# Side-chain substitutions in a minibinder for RsfS

The target is the bacterial ribosomal silencing factor RsfS.

Target sequence: MEERELLRKIIGLLDDKKGEDIVAFKINEVSSLADYILICTANSEVHARALAETLIEEMKKKGVSYIAVEGKENSQWICVDYGEIIVHIMTAASREFYHLESIWGACEKITSESIDVGK

Starting binder sequence: SNKTIEELLAEAKEVAEKFVKEYPGLIPFQIGEKAVREVFKRYGLVSKLLLIALMIGATKYAEEVMRQ

Structure prediction before any mutation:
């Protein structure tokens, strides 16, 4: 499955389950960490955990297994690593505190609105 | 002994400052990632959450250094 198509599926799943402010950055030209970093806001730790669990379950049904999951214990910041795409599910407080988005400013930004626009 | 996040970030910033000079063609994010990976290698760290958290701070610091 192509990375962009996988990204679209992940964004759709998180959006369907009420993940907020979903944004991705295409980082493959500046980092070997991943092709995309995706950031999603959850309204609570319980919601963050539920989003991560739903994501993992639905992606497994599509034949896509994660490499690692971190942060479930505190759930203010959960990382689900798919290799090409690293998904960050964060409470609003955690997202504001870390400003994770600020370090990707030069990279292409993709939102749930823009992922379906044009080509 | 265990290192705190603050101690690890301080080390990453020191390495980033060195790397800004050593790698003039890299952008702040690349400097930050390189610095944090050096600290990770130094202490055998593997957490992706910790890596990204330190990269945020190290990248911002590299940006400040490069702007000066």
């Amino acid at each position: 499955m192509e990375e962009r198509e996988l990204l679209r599926k992940i964004i759709g799943l998180l959006d369907d389950k009420k993940g907020e402010d979903i944004v991705a950055f295409k980082i493959n030209e500046v980092s070997s960490l991943a092709d995309y970093i995706l950031i999603c806001t959850a309204n609570s730790e319980v919601h963050a955990r539920a989003l991560a669990e739903t994501l993992i379950e639905e992606m497994k049904k599509k034949g896509v297994s994660y490499i690692a999951v971190e942060g479930k214990e505190n759930s203010q910041w959960i990382c689900v690593d798919y290799g090409e795409i690293i998904v960050h599910i964060m409470t609003a407080a955690s997202r504001e505190f870390y400003h994770l988005e600020s370090i990707w400013g030069a990279c292409e930004k993709i939102t749930s609105e823009s992922i379906d626009v044009g080509k | 002994s265990n290192k705190t996040i603050e101690e690890l970030l301080a080390e990453a910033k020191e390495v980033a400052e060195k790397f800004v000079k050593e790698y003039p063609g890299l952008i702040p994010f690349q400097i930050g990632e390189k610095a944090v990976r050096e600290v990770f290698k130094r202490y055998g760290l593997v957490s992706k959450l910790l890596l990204i958290a330190l990269m945020i701070g190290a990248t911002k610091y590299a940006e400040e250094v490069m702007r000066q």

Every structure and effect on binding described here comes from computational prediction, not laboratory measurement.

## 1. Ala53Arg

Problem: Does the binder gain or lose affinity with Ala53Arg?

Solution: It gains predicted affinity, and this variant becomes the running best. Alanine, on the binder's third helix, touches only target Trp77. Arginine keeps that contact and reaches target Tyr98, adding packing and a hydrogen bond. Covering both aromatic rings probably helps.

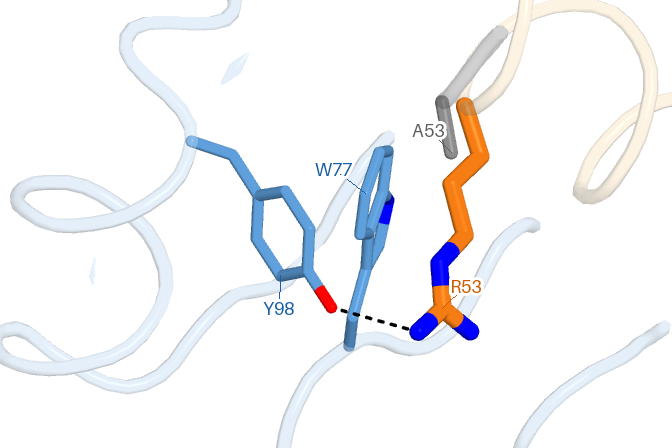
Ala53Arg beside target Trp77 and Tyr98, with the old side chain gray, the new one orange and target residues blue. In every panel, a dashed line is a polar contact in that particular model; a bond that most other predictions lack is treated as absent in the text.

## 2. Gln30Trp and Glu33Tyr

Problem: How does binding shift, if at all, with Gln30Trp and Glu33Tyr?

Solution: Predicted binding shifts sharply downward. On the binder's second helix, Gln30 hydrogen-bonds to the backbone of target Val30, and Glu33 to target Ser31. With two bulky aromatics there, the binder cannot be placed reliably, and neither substitution can be blamed alone.

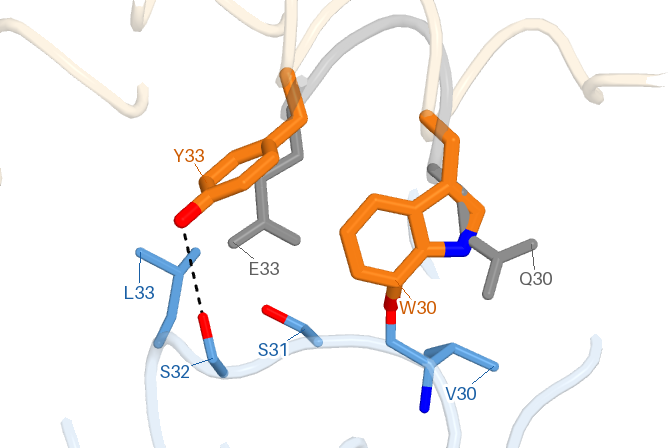
Gln30Trp and Glu33Tyr with target Val30, Ser31, Ser32 and Leu33.

## 3. Met55Val

Problem: Weaker or stronger: the binder with Met55Val?

Solution: Neither, by prediction. Methionine on the third helix rests against target Ile103, which the shorter valine only grazes. Binder Ile52 picks up target Leu100 and Trp104, perhaps compensating. The running best keeps methionine.

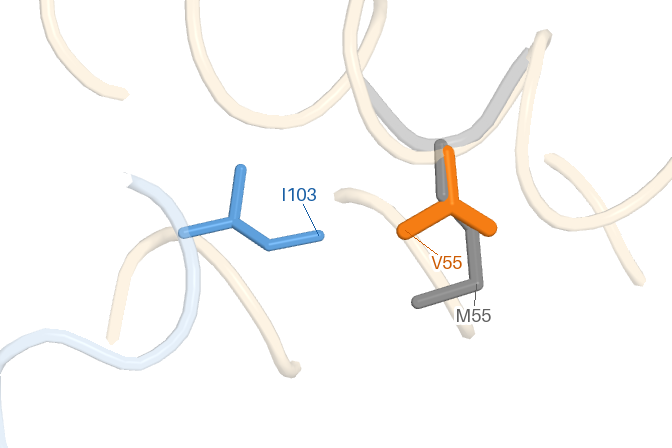
Met55Val beside target Ile103.

## 4. Leu51Asn

Problem: Does the Leu51Asn variant lose affinity?

Solution: Yes, predicted affinity falls. Leucine on the third helix only brushes target Leu33, and asparagine makes no lasting contact. Other binder residues gain contacts, so the interface does not readily explain the loss. Asparagine's poor fit to helices may contribute.

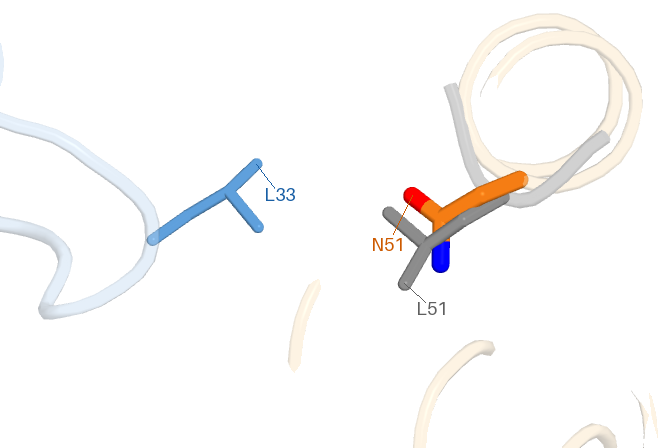
Leu51Asn beside target Leu33.

## 5. Met55Trp

Problem: Does Met55Trp raise or lower affinity relative to the running best?

Solution: It lowers computed affinity. Tryptophan trades methionine's contact with target Ile103 for target Leu33 and Trp104. Meanwhile, binder Phe29 and Arg53 lose their packing against target Ser31 and Tyr98, respectively, suggesting that the large ring disturbs the surrounding fit.

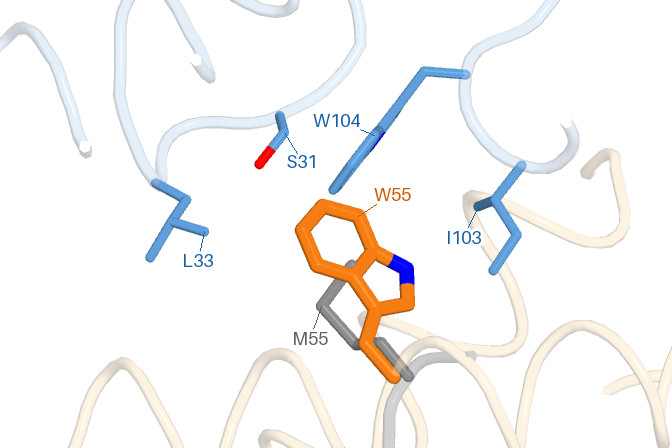
Met55Trp with target Ser31, Leu33, Ile103 and Trp104.

## 6. Glu33Ala

Problem: Which way, if any, does Glu33Ala move binding?

Solution: Steeply downward, in the prediction. Alanine cannot make glutamate's hydrogen bond to target Ser31, and no dependable bound arrangement emerges. This single substitution suggests that the glutamate anchors the binder to that target loop.

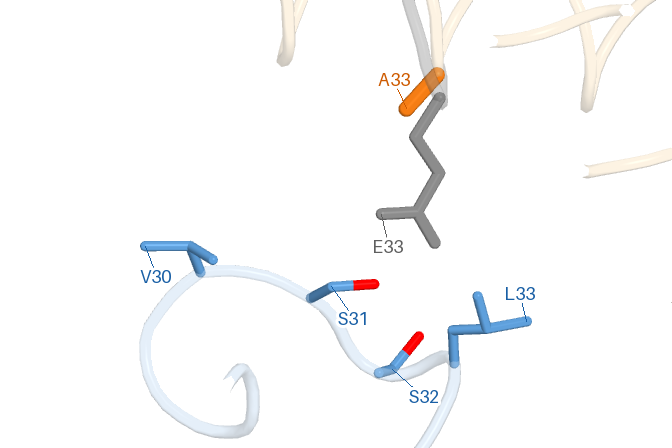
Glu33Ala with target Val30, Ser31, Ser32 and Leu33.

## 7. Arg37Glu and Leu49Pro

Problem: Is binding weaker or stronger with Arg37Glu and Leu49Pro?

Solution: It is predicted to be far weaker. Binder Arg37 skims target Ser32 and Leu33, while binder Leu49 lies against target Glu70, Trp77 and Cys79. The variant's position on the target is uncertain. Proline might distort the start of the third helix, but the charge reversal could also matter.

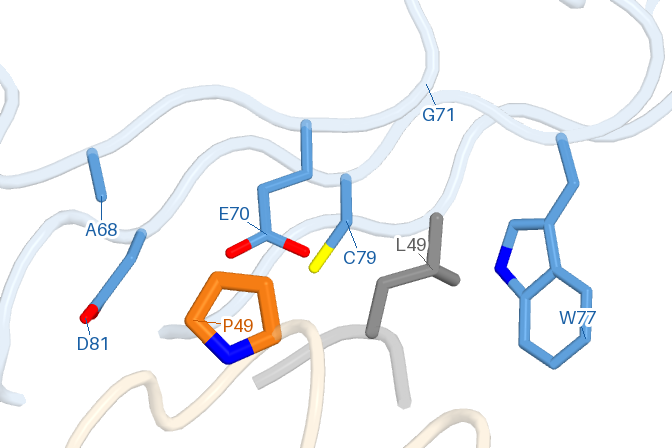
Leu49Pro with target residues including Glu70, Trp77 and Cys79.

## 8. Leu49Ala

Problem: Does Leu49Ala cost the binder affinity?

Solution: Yes, modelled affinity drops. Alanine still meets target Glu70 and Cys79 but falls short of Trp77. Binder Lys48 also loses its backbone hydrogen bond to target Glu70, and binder Arg53 its packing with target Tyr98. Leucine's bulk may help seat the helix.

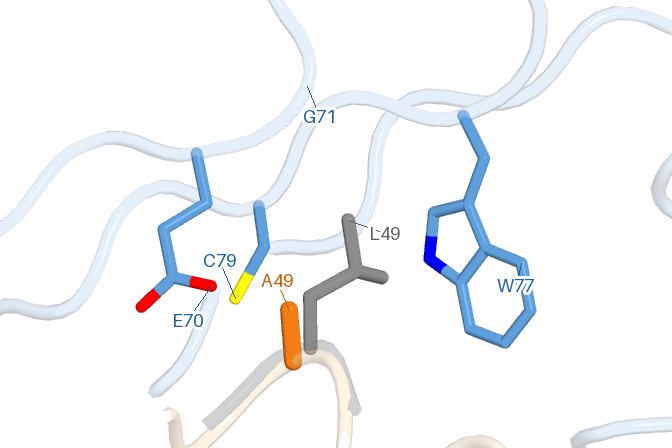
Leu49Ala with target Glu70, Gly71, Trp77 and Cys79.

## 9. Phe29Val and Arg53Leu

Problem: Is affinity gained or lost with Phe29Val and Arg53Leu?

Solution: A large gain is predicted, and both substitutions enter the running best. Valine on the second helix keeps phenylalanine's contacts with target Val30, Ile103 and Trp104 but leaves Ser31. Binder Glu33 now rests against that serine, and both it and binder Arg37 hydrogen-bond to target Ser32. Leucine covers target Trp77 and Tyr98 without arginine's hydrogen bond.

Valine may make room for the polar contacts while leucine suits the aromatic patch, but their contributions cannot be separated.

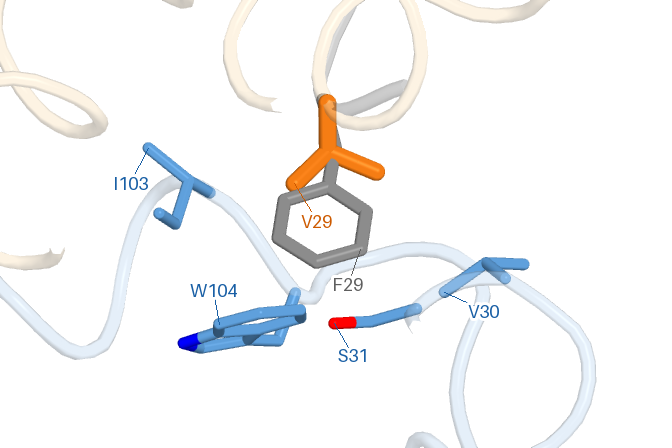
Phe29Val with target Val30, Ser31, Ile103 and Trp104.

## 10. Met55Lys

Problem: How does binding respond to Met55Lys?

Solution: Computed binding falls sharply. In the running best, methionine now sits against target Leu33 and Trp104. Lysine yields no trustworthy complex, plausibly because it brings a charge into a hydrophobic patch.

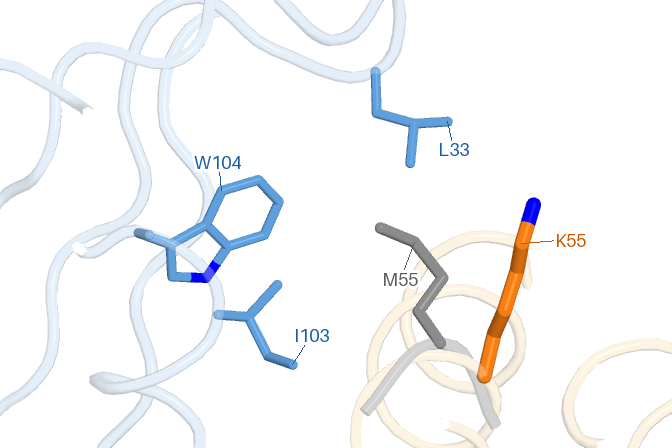
Met55Lys with target Leu33, Ile103 and Trp104.

## 11. Arg37Ser and Ile56Leu

Problem: Weaker or stronger: the variant with Arg37Ser and Ile56Leu?

Solution: Weaker, by prediction. Serine loses arginine's hydrogen bond to target Ser32. On the third helix, leucine keeps target Leu100 but exchanges Tyr98 for Ile103. Binder Lys48 and Leu49 also lose contacts. Either substitution could be responsible.

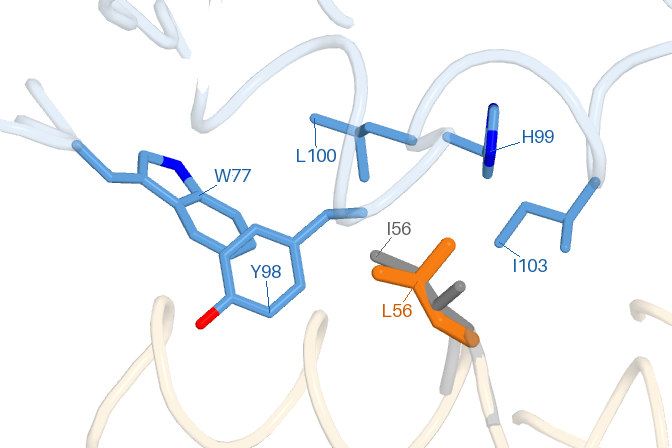
Ile56Leu with target residues including Tyr98, Leu100 and Ile103.

## 12. Val15Leu and Leu53Ile

Problem: Does the binder lose affinity with Val15Leu and Leu53Ile?

Solution: No, predicted affinity is about the same. Binder position 15, on the first helix, has no stable target contact either way. Isoleucine at 53 meets target Trp77 and Tyr98 as leucine does, consistent with their similar size and chemistry. Neither substitution is kept.

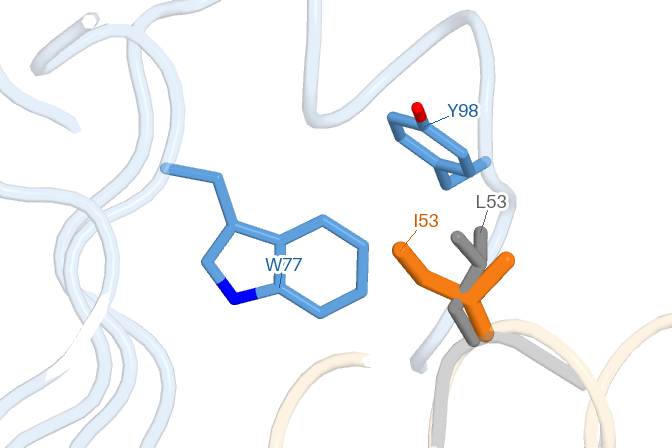
Leu53Ile beside target Trp77 and Tyr98.

## 13. Val29Ser and Glu33Asp

Problem: Do Val29Ser and Glu33Asp add affinity or take it away?

Solution: They bring a large predicted loss. Polar serine keeps target Val30 but gives up the hydrophobic Ile103 and Trp104. Aspartate, one carbon shorter than glutamate, still bonds to target Ser31 but misses Ser32. Both the lost packing and the shorter reach may count.

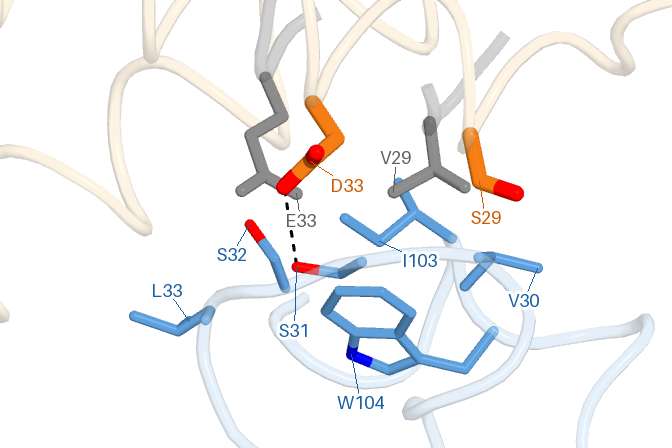
Val29Ser and Glu33Asp with target residues including Val30, Ser31, Ser32, Ile103 and Trp104.

## 14. Arg37Lys

Problem: Does binding shift with Arg37Lys?

Solution: Predicted binding holds roughly steady. Lysine, also long and positively charged, preserves the hydrogen bond from the second helix to target Ser32. The running best retains arginine.

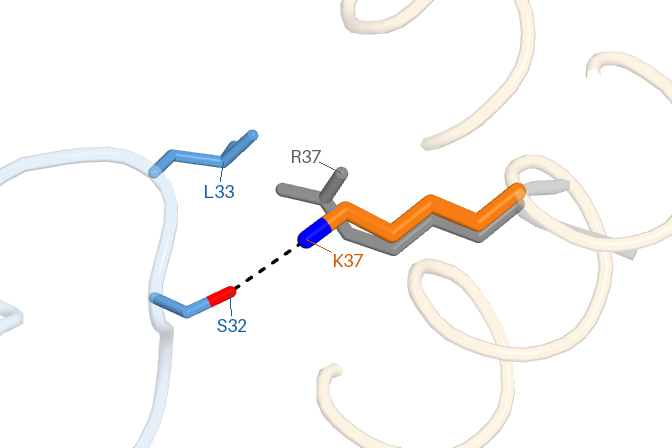
Arg37Lys beside target Ser32 and Leu33.

## 15. Glu33Thr

Problem: Is the binder weaker or stronger with Glu33Thr?

Solution: Much weaker, as modelled. Glutamate hydrogen-bonds to target Ser31 and to both the side chain and backbone of Ser32. Threonine keeps only the Ser31 bond, and binder Val29 loses target Ile103. A short hydroxyl side chain apparently cannot replace the longer carboxylate.

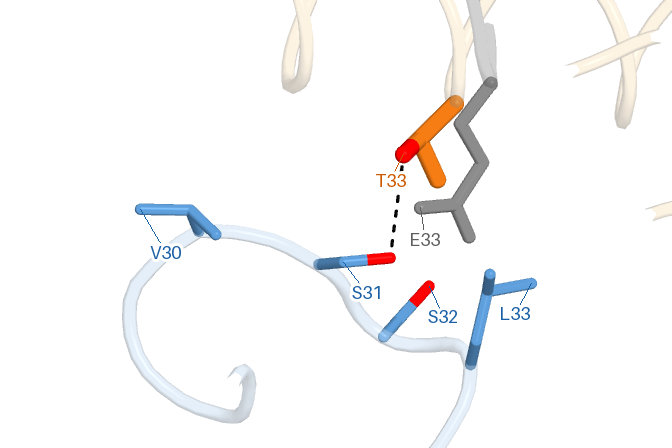
Glu33Thr with target Val30, Ser31, Ser32 and Leu33.

## 16. Arg37Gln

Problem: Is affinity lost with Arg37Gln?

Solution: No, computed affinity is essentially preserved. Neutral glutamine only grazes target Ser32, so neither arginine's charge nor its hydrogen bond seems essential. The running best is unchanged.

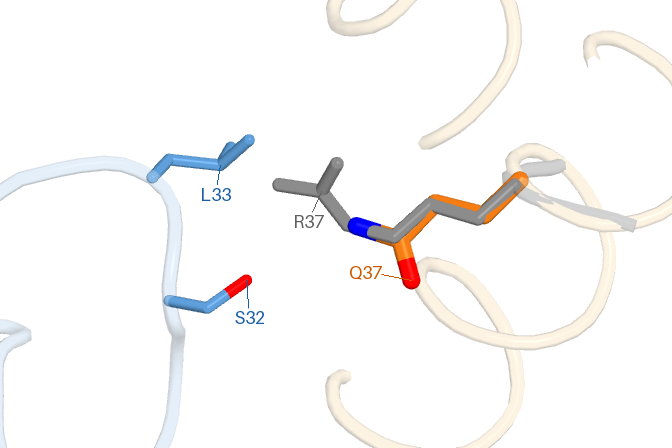
Arg37Gln beside target Ser32 and Leu33.

## 17. Glu33His

Problem: Does the Glu33His variant gain or lose affinity?

Solution: It is predicted to lose a great deal. Histidine bonds to target Ser31 and adds packing against Leu33, but glutamate's bonds to target Ser32 disappear. Extra packing seems a poor substitute for a carboxylate that can accept several hydrogen bonds.

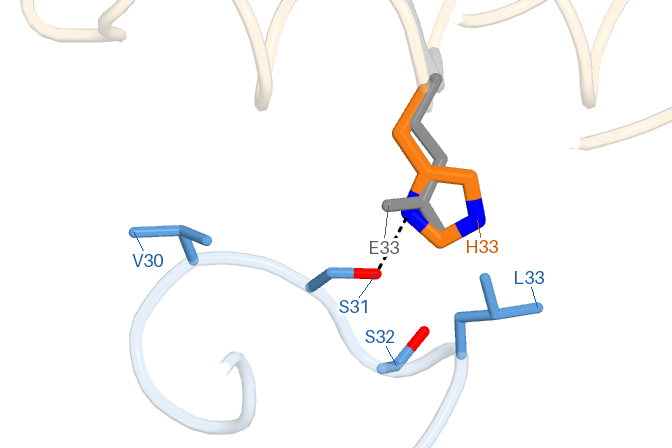
Glu33His with target Val30, Ser31, Ser32 and Leu33.

## 18. Lys48Arg and Ile52Val

Problem: How do Lys48Arg and Ile52Val shift binding, if at all?

Solution: No clear shift is predicted. Arginine keeps lysine's salt bridge to target Asp81 and backbone hydrogen bond to target Glu70. It adds a salt bridge to Glu70 and nearby packing, but leaves target Leu33 and Ile86. Valine, one helical turn along, keeps target Trp77 and gains Leu100 while losing Leu33, Ile86 and His88. Gains and losses may cancel, and neither substitution is carried forward.

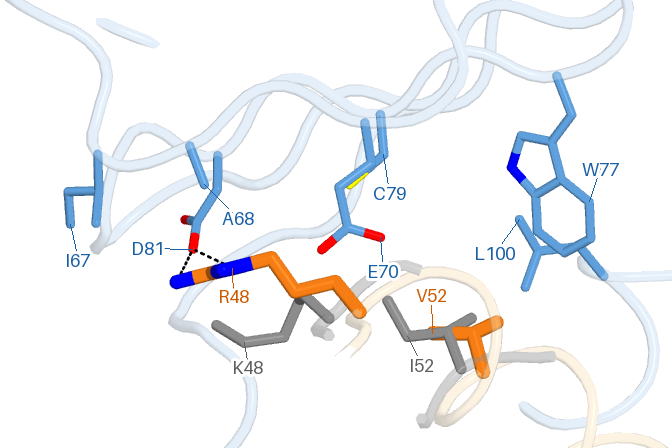
Lys48Arg and Ile52Val with target residues including Glu70, Trp77, Asp81 and Leu100.

## 19. Gln30Leu and Leu53Trp

Problem: Weaker or stronger: the binder with Gln30Leu and Leu53Trp?

Solution: Far weaker, according to the prediction. Binder position 30 still touches target Val30, and position 53 still meets target Trp77 and Tyr98. Binder Ile52 loses target Trp77, possibly through crowding, but the contacts do not explain so large a drop or single out either substitution.

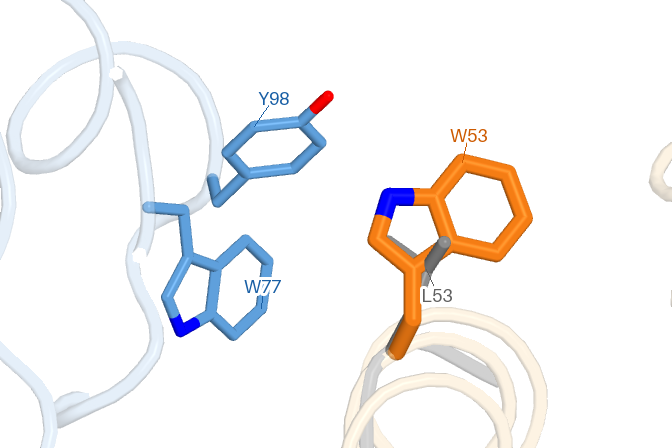
Leu53Trp beside target Trp77 and Tyr98.

## What RsfS wants from a binder

The overall best is variant 9, which differs from the start by Phe29Val and Ala53Leu. It is predicted to bind far better, with a confidently modelled interface.

Final binder sequence: SNKTIEELLAEAKEVAEKFVKEYPGLIPVQIGEKAVREVFKRYGLVSKLLLILLMIGATKYAEEVMRQ

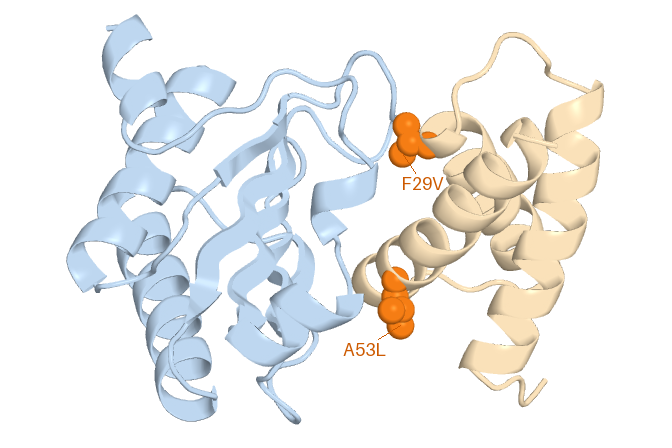
The final complex, with the target pale blue, the binder pale orange and the Phe29Val and Ala53Leu side chains as orange spheres.

On the binder's second helix, the predictions strongly favor glutamate at 33, bonded to target Ser31 and Ser32. Alanine, threonine and histidine each cause a large predicted loss there. The best design pairs it with a compact hydrophobic residue at 29, facing target Val30, Ile103 and Trp104. Binder position 37 accepts arginine, lysine or glutamine, all long and polar.

On the third helix, the predictions favor medium-sized hydrophobic side chains: leucine at 49 and 51, methionine or valine at 55, and leucine or isoleucine at 53 against target Trp77 and Tyr98. The best design also keeps isoleucines at 52 and 56, and a positive charge at 48 opposite target Asp81.

The predictions argue against trimming binder position 49 to alanine, placing asparagine at 51, or putting lysine or tryptophan at 55. Serine at 29, proline at 49 and tryptophan at 30 or 53 also look risky, although each appears only alongside another substitution.